Scientist: How does the starting antibody Fv sit on its target, a bacterial polymerase nucleotidyl transferase domain-containing protein? Numbering is sequential along each chain.

Target: MIAQKSDKTGYTKPSQTENMLHLSTVPHQAIEAFCRKHHVRRLSLFGSAARGELRPESDVDVLVEFQAEARVGFLELSRMQRELTEIFHRPVDLVPRAGLKPAIREQILEEEVVLYAA

Starting design: VH: QVQLVQSGAEVKKPGSSVKVSCKASGYTKYGVKDSWVRQAPGQGLEYLGIINPETGYTNYNEKFKGRVTITADKSTSTAYMELSSLRSEDTAVYYCARLLYELEFFNWVIDVWGQGTMVTVSS VL: DVVMTQSPLSLPVTLGQPASISCRSSQSLLRRNGNNNLYWFQQRPGQSPRRLIYKASIRASGVPDRFSGSGSGTDFTLKISRVEAEDVGVYYCMQSRRRPYTFGQGTKLEIK

Colleague: The structures and outcomes are all model predictions, so experiments could show something different. In CDR-H3, heavy Y101, L103, F106 and W108 cover a largely hydrophobic patch including target L45, F88, V113 and L115. Heavy G31, N52 and T55 hydrogen-bond to the target backbone between L109 and V114. Light R31 and R99 form salt bridges with target E53 and E110, respectively.

Scientist: Take heavy G31E + heavy Y101N + light R59S. The glycine bonds to target V114, the tyrosine touches target L45, A49, A50 and V113, and the arginine has no lasting contact. Should I worry about binding?

Colleague: Yes, it is predicted to be far worse than at the start. No reliable pose emerges, so contacts cannot explain why. Losing the aromatic ring may matter, but no replacement is isolated.

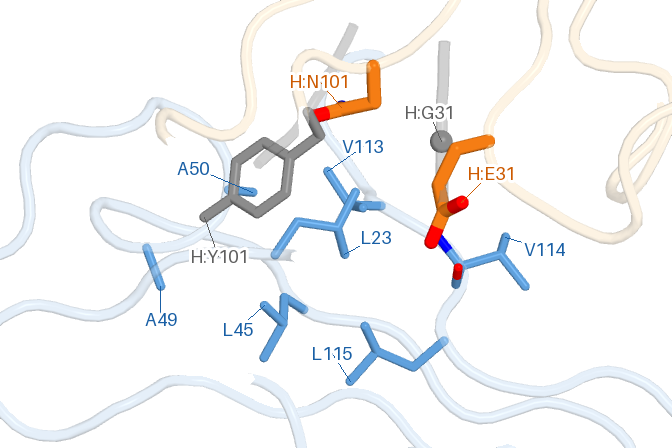
Heavy Y101N and G31E near target L45, A49, V113 and V114, with old side chains gray, new ones orange and target residues blue. Each close-up shows one of several predicted models, with close polar atoms joined by dashes; the description keeps to bonds found in a majority of the models.

Scientist: Heavy N107 only grazes target G52. In the model, does N107S tighten or loosen the complex?

Colleague: It tightens it, and this mutant becomes the current lead. Serine also just grazes target G52, so direct contacts don't explain the gain. The pose shifts, and a smaller side chain may let CDR-H3 settle better.

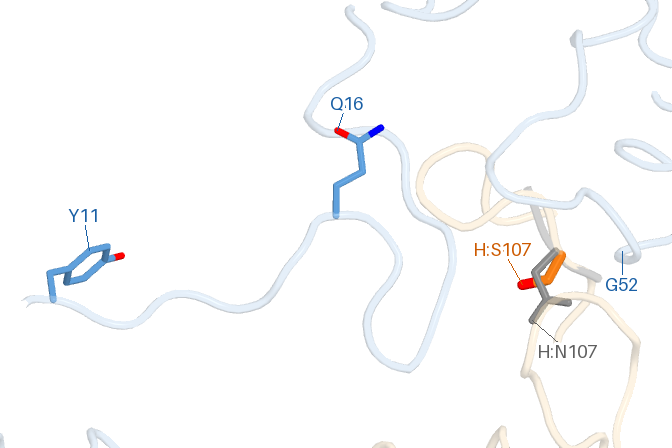
Heavy N107S with target Y11, Q16 and G52.

Scientist: How does heavy Y30F+E104P+F106Y compare with the current lead? The tyrosine touches target L115, the glutamate skims target L21 through S24, and the phenylalanine lies against target A49, L54, V60, F88 and R90.

Colleague: Its predicted affinity falls short. Heavy F30 adds target I31, heavy P104 meets target S24, and heavy Y106 trades target F88 for L45. In the shifted pose, heavy L103 leaves target L115, and heavy E54 loses its salt bridge to target R42. Proline may strain the loop, though any of the replacements could be responsible.

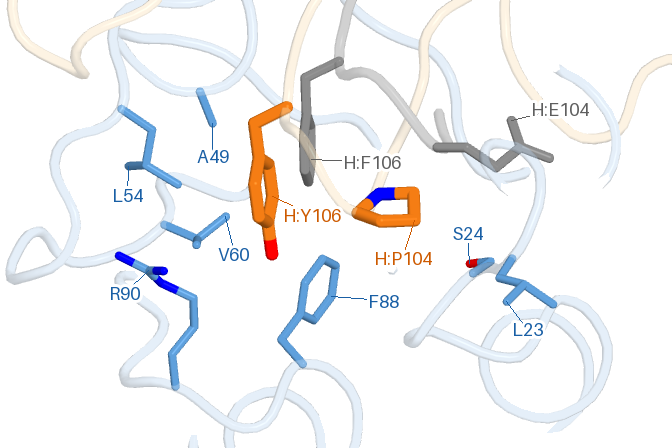
Heavy F106Y and E104P with target S24, L54, V60, F88 and R90.

Scientist: Heavy L103 rests against target V26, F88 and L115. Should L103T count as a gain-of-binding mutant?

Colleague: No, it is predicted to lose binding. Threonine touches target L23 instead, while heavy Y101 loses target L45 and heavy F106 loses target L54 and R90. A shorter, more polar side chain probably fills this hydrophobic patch poorly and unsettles its neighbors.

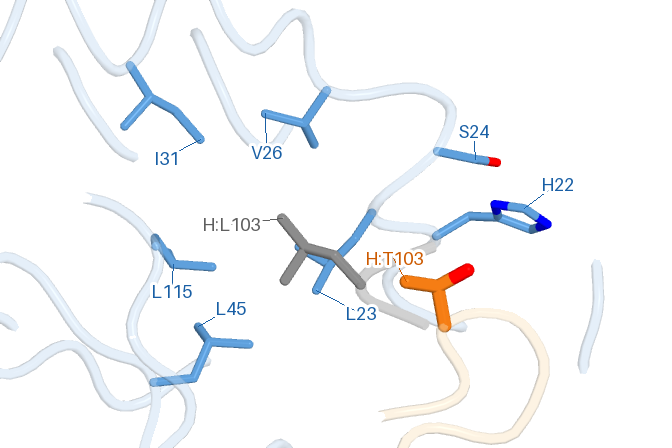
Heavy L103T with target L23, V26, L45 and L115.

Scientist: In CDR-H2, heavy Y57 lies against target L109 and E110, hydrogen-bonding to the latter. Should I worry that Y57G might wreck binding?

Colleague: No, it is expected to enhance it, and Y57G joins the current lead. Glycine hardly reaches either residue, but the pose moves: heavy K33 gains a salt bridge with target E110, and heavy I50 and N52 close against that glutamate. Removing the ring seems to make room for these partners.

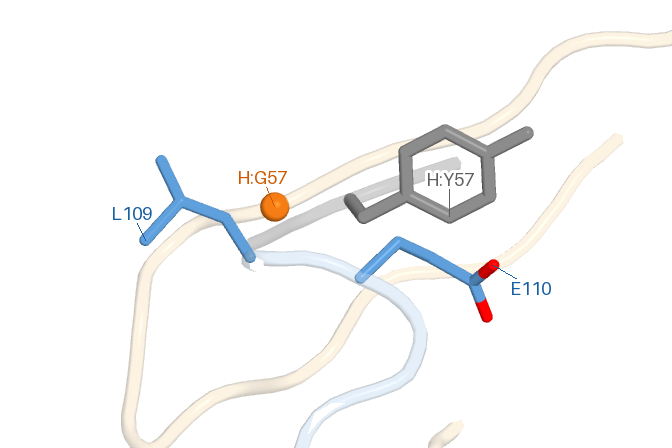
Heavy Y57G with target L109 and E110.

Scientist: Heavy W108 bonds to the backbone of target A50 and touches target V113. Does W108L tighten or loosen the modelled complex?

Colleague: Neither; it is about the same, so the tryptophan stays. Leucine makes no lasting contact, but heavy K33 gains bonds to the backbone of target E110 and E111, which may compensate.

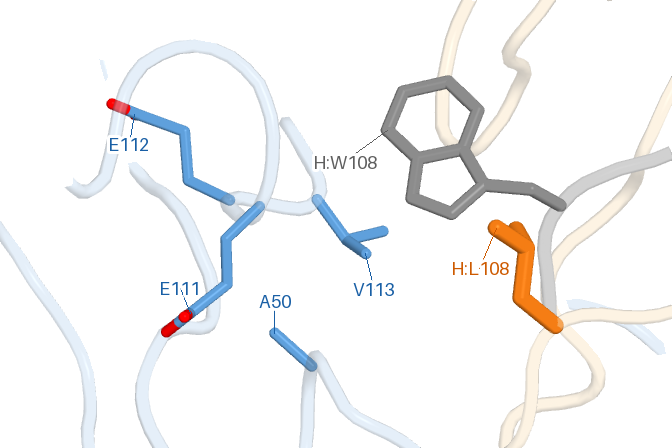
Heavy W108L with target A50, E111 and V113.

Scientist: In CDR-H1, heavy K29 leans on target H28. How does K29H compare in affinity?

Colleague: It is predicted to match the current lead closely and is not kept. Histidine retains the contact and adds a hydrogen bond to target H28, perhaps worth little more than the bonds to water it displaces.

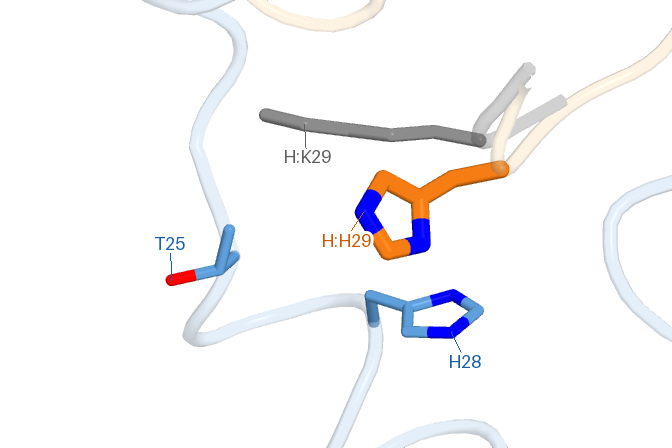
Heavy K29H with target T25 and H28, the old binder overlaid on the new pose.

Scientist: Is heavy I50A+Y101P+L103F a gain-of-binding mutant? The isoleucine touches target E110, the tyrosine target L45, V113 and the A49 backbone, and the leucine target V26, F88 and L115.

Colleague: No, computed binding drops. Alanine scarcely reaches target E110, proline touches target L23 and V113, and phenylalanine moves to target S24. Heavy N52 also loses its bonds to target L109 and E110. Proline cannot supply tyrosine's hydrogen bond, which may contribute, but the effects are entangled.

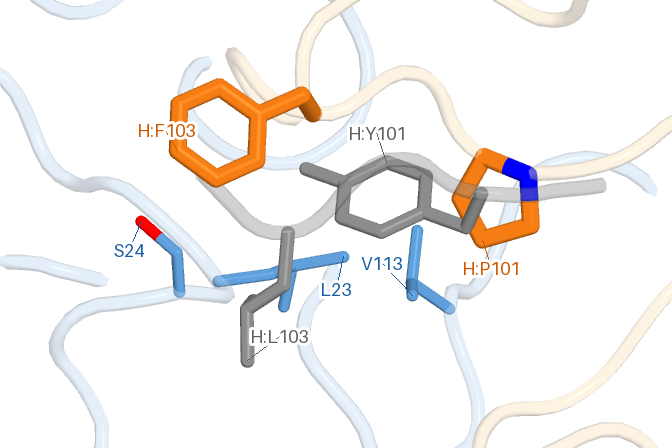
Heavy L103F and Y101P with target L23, S24 and V113, the old binder overlaid on the new pose.

Scientist: Heavy K33 pairs with target E110, heavy E54 contacts target R42 and V114, and light R98 has no stable partner. Should heavy K33A + heavy E54D + light R98Q worry me?

Colleague: Yes, binding is predicted to worsen greatly. There is no trustworthy pose to inspect. Removing the lysine's salt bridge is a plausible cause, although the other replacements cannot be excluded.

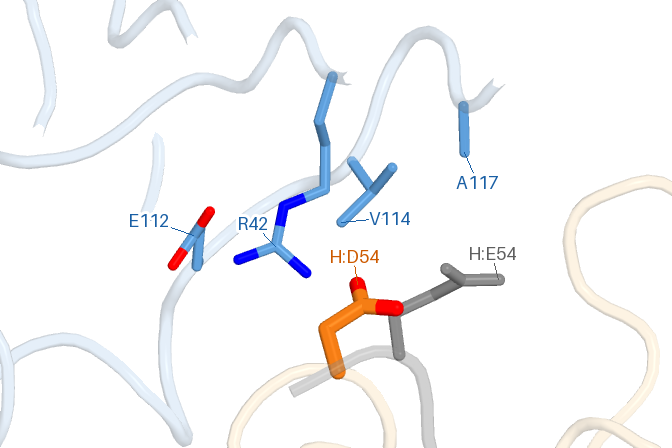
Heavy E54D with target R42 and V114, the mutant overlaid on the earlier design's pose.

Scientist: Heavy K33R alone keeps a positive charge where lysine meets target E110. Does the modelled complex tighten or loosen?

Colleague: It loosens a great deal. Yet arginine keeps the salt bridge and bonds to the backbone of target E110, E111 and E112, so the contacts explain this poorly. Heavy E54 does lose a backbone hydrogen bond with target R42. The bulkier tip may fit awkwardly; charge alone appears insufficient.

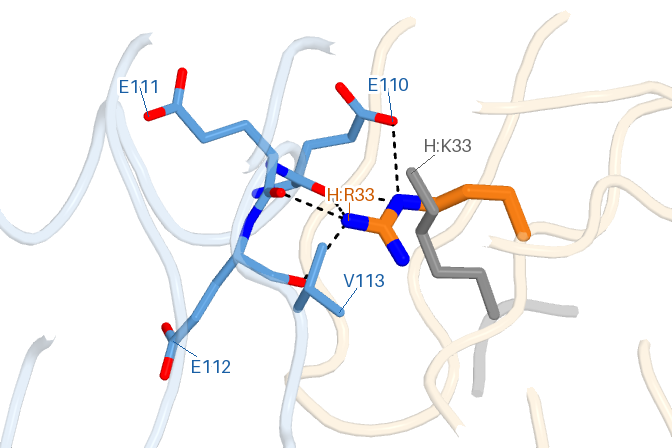
Heavy K33R with target E110, E111, E112 and V113.

Scientist: Heavy N52 hydrogen-bonds to the backbone of target L109, E110 and E112. How does N52G compare with the current lead?

Colleague: It falls short in predicted affinity. Glycine makes no lasting contact, and the pose shifts. Heavy Y30 picks up target V114, Y116 and A117, apparently too little to replace an amide that grips the backbone.

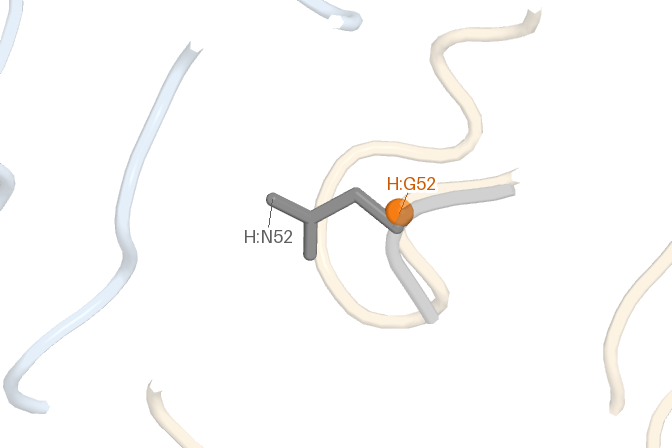
Heavy N52G, the old binder overlaid on the new pose, with no target residue near enough to draw.

Scientist: Does heavy Y27V + heavy G31S + light N33D gain binding? The old residues hydrogen-bond to target H28, the target V114 backbone and the target G52 backbone, respectively.

Colleague: No, the prediction is neutral, and the current lead stands. Valine loses its contact, and aspartate only brushes target L54. Serine still bonds to the backbone of target V114 and adds target V113. Each replacement may be tolerated, or gains and losses may cancel.

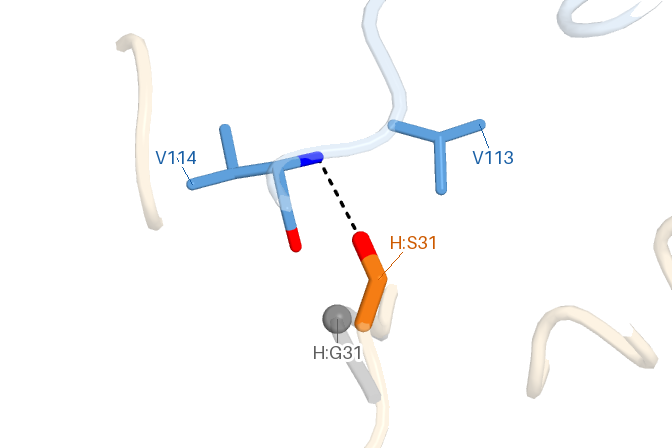
Heavy G31S with target V113 and V114, the old binder overlaid on the new pose.

Scientist: Given the bond from heavy Y27 to target H28, should I worry about Y27N alone?

Colleague: No, it seems to leave predicted binding alone, and the tyrosine stays. Asparagine has no steady partner, and heavy K29 also slips off target H28. That suggests this edge of the interface contributes little.

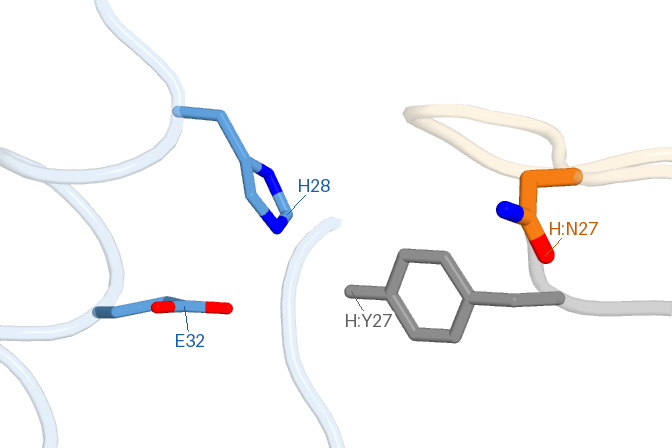
Heavy Y27N with target H28 and E32.

Scientist: Does heavy Y30L + heavy G57L + light R31W tighten or loosen the complex? The tyrosine touches target H28 and L115, the glycine skims target L109 and E110, and the arginine forms a salt bridge with target E53.

Colleague: The modelled complex is far looser. Heavy L30 meets target V114, heavy L57 hardly reaches target E110, and light W31 touches target E53 without pairing charges. Heavy K33 loses its salt bridge, and heavy G31 its backbone bond. Bulk at heavy 57 may keep the lysine from target E110, as tyrosine seemingly does, but this mutant doesn't isolate that.

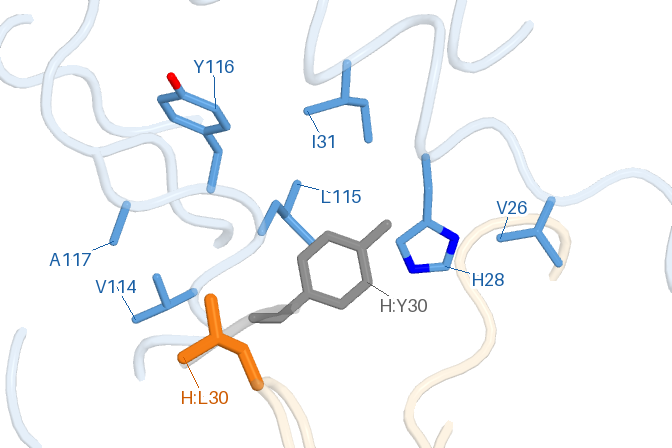
Heavy Y30L with target H28, V114, L115 and Y116.

Scientist: How does heavy Y30L + heavy F106Y + light R31G compare? Heavy Y30 and light R31 start with those same contacts, and heavy F106 lies against target L45, L54, V60, F88 and R90.

Colleague: It outperforms the current lead in predicted affinity and takes its place. Heavy L30 touches target V114 and Y116, and heavy Y106 keeps the phenylalanine's partners. Light G31 gives up the salt bridge, but light R32 gains a backbone hydrogen bond with target E53, and light N33 meets target L54. Glycine may let CDR-L1 settle closer. Both heavy replacements also occur in losing mutants, so credit belongs to the combination.

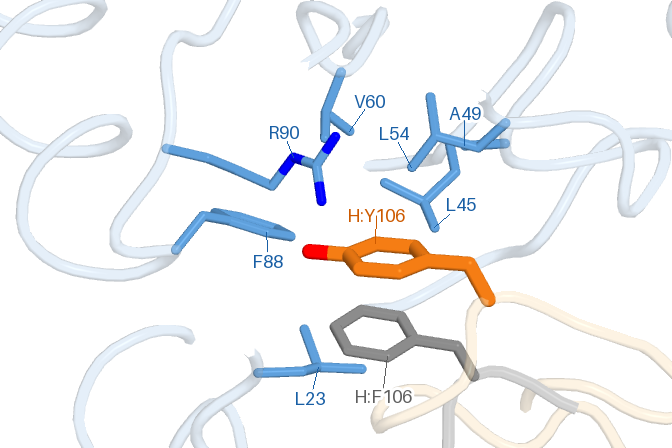
Heavy F106Y with target L45, L54, V60, F88 and R90.

Scientist: Light R32 now contacts target E53 and sits near the like charge of target R55. Is R32S a gain-of-binding mutant?

Colleague: No, computed binding is about level, so it is not kept. Serine bonds to the backbone of target E53 and touches target R55. Relief from repulsion may offset the lost packing against the glutamate.

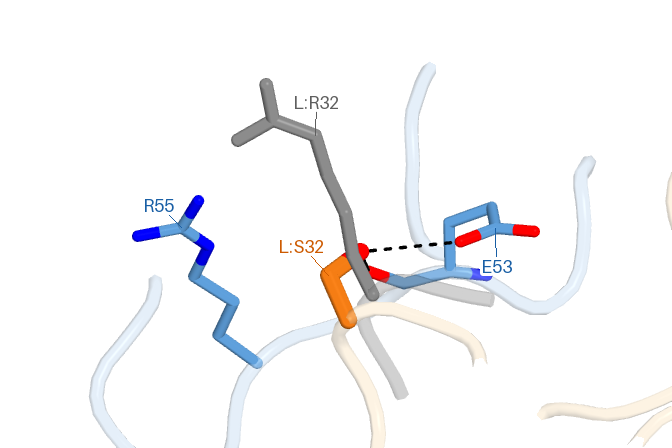
Light R32S with target E53 and R55.

Scientist: Which design comes out best overall?

Colleague: The one carrying heavy Y30L+Y57G+F106Y+N107S and light R31G. It is predicted to bind far better than the start, with a confidently modelled interface.

Its sequence: VH: QVQLVQSGAEVKKPGSSVKVSCKASGYTKLGVKDSWVRQAPGQGLEYLGIINPETGGTNYNEKFKGRVTITADKSTSTAYMELSSLRSEDTAVYYCARLLYELEFYSWVIDVWGQGTMVTVSS VL: DVVMTQSPLSLPVTLGQPASISCRSSQSLLGRNGNNNLYWFQQRPGQSPRRLIYKASIRASGVPDRFSGSGSGTDFTLKISRVEAEDVGVYYCMQSRRRPYTFGQGTKLEIK

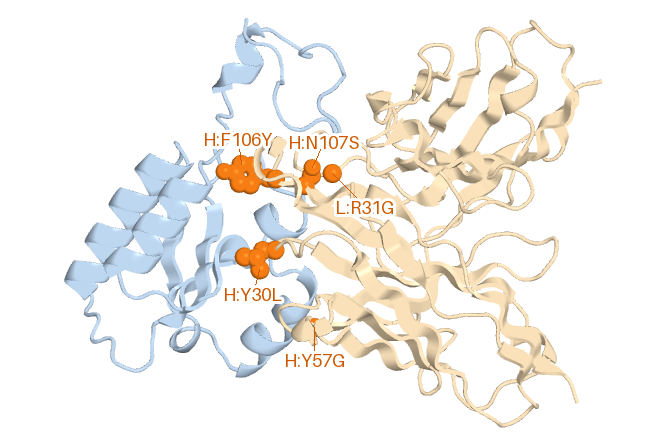
The whole final complex, with the target pale blue, the binder pale orange and side chains that differ from the start as orange spheres.

Scientist: What does this target want from a binder?

Colleague: The predictions favor two anchors. One surrounds target E110: lysine at heavy 33 for the salt bridge, asparagine at heavy 52 for the target backbone, and glycine at heavy 57, apparently for room. Heavy I50 and light R99 also contact that glutamate.

The other is the hydrophobic patch, met by tyrosine at heavy 101, leucine at heavy 103 and an aromatic ring at heavy 106, with serine preferred over asparagine at heavy 107. Leucine at heavy 30, tyrosine at heavy 106 and glycine at light 31 are favored as a set. Heavy 27, 29 and 108 and light 32 tolerate the replacements tried.

The predictions argue against arginine at heavy 33, glycine at heavy 52, threonine at heavy 103 and, probably, bulk at heavy 57. Replacing heavy Y101 also looks risky, though that evidence comes only from combined mutants.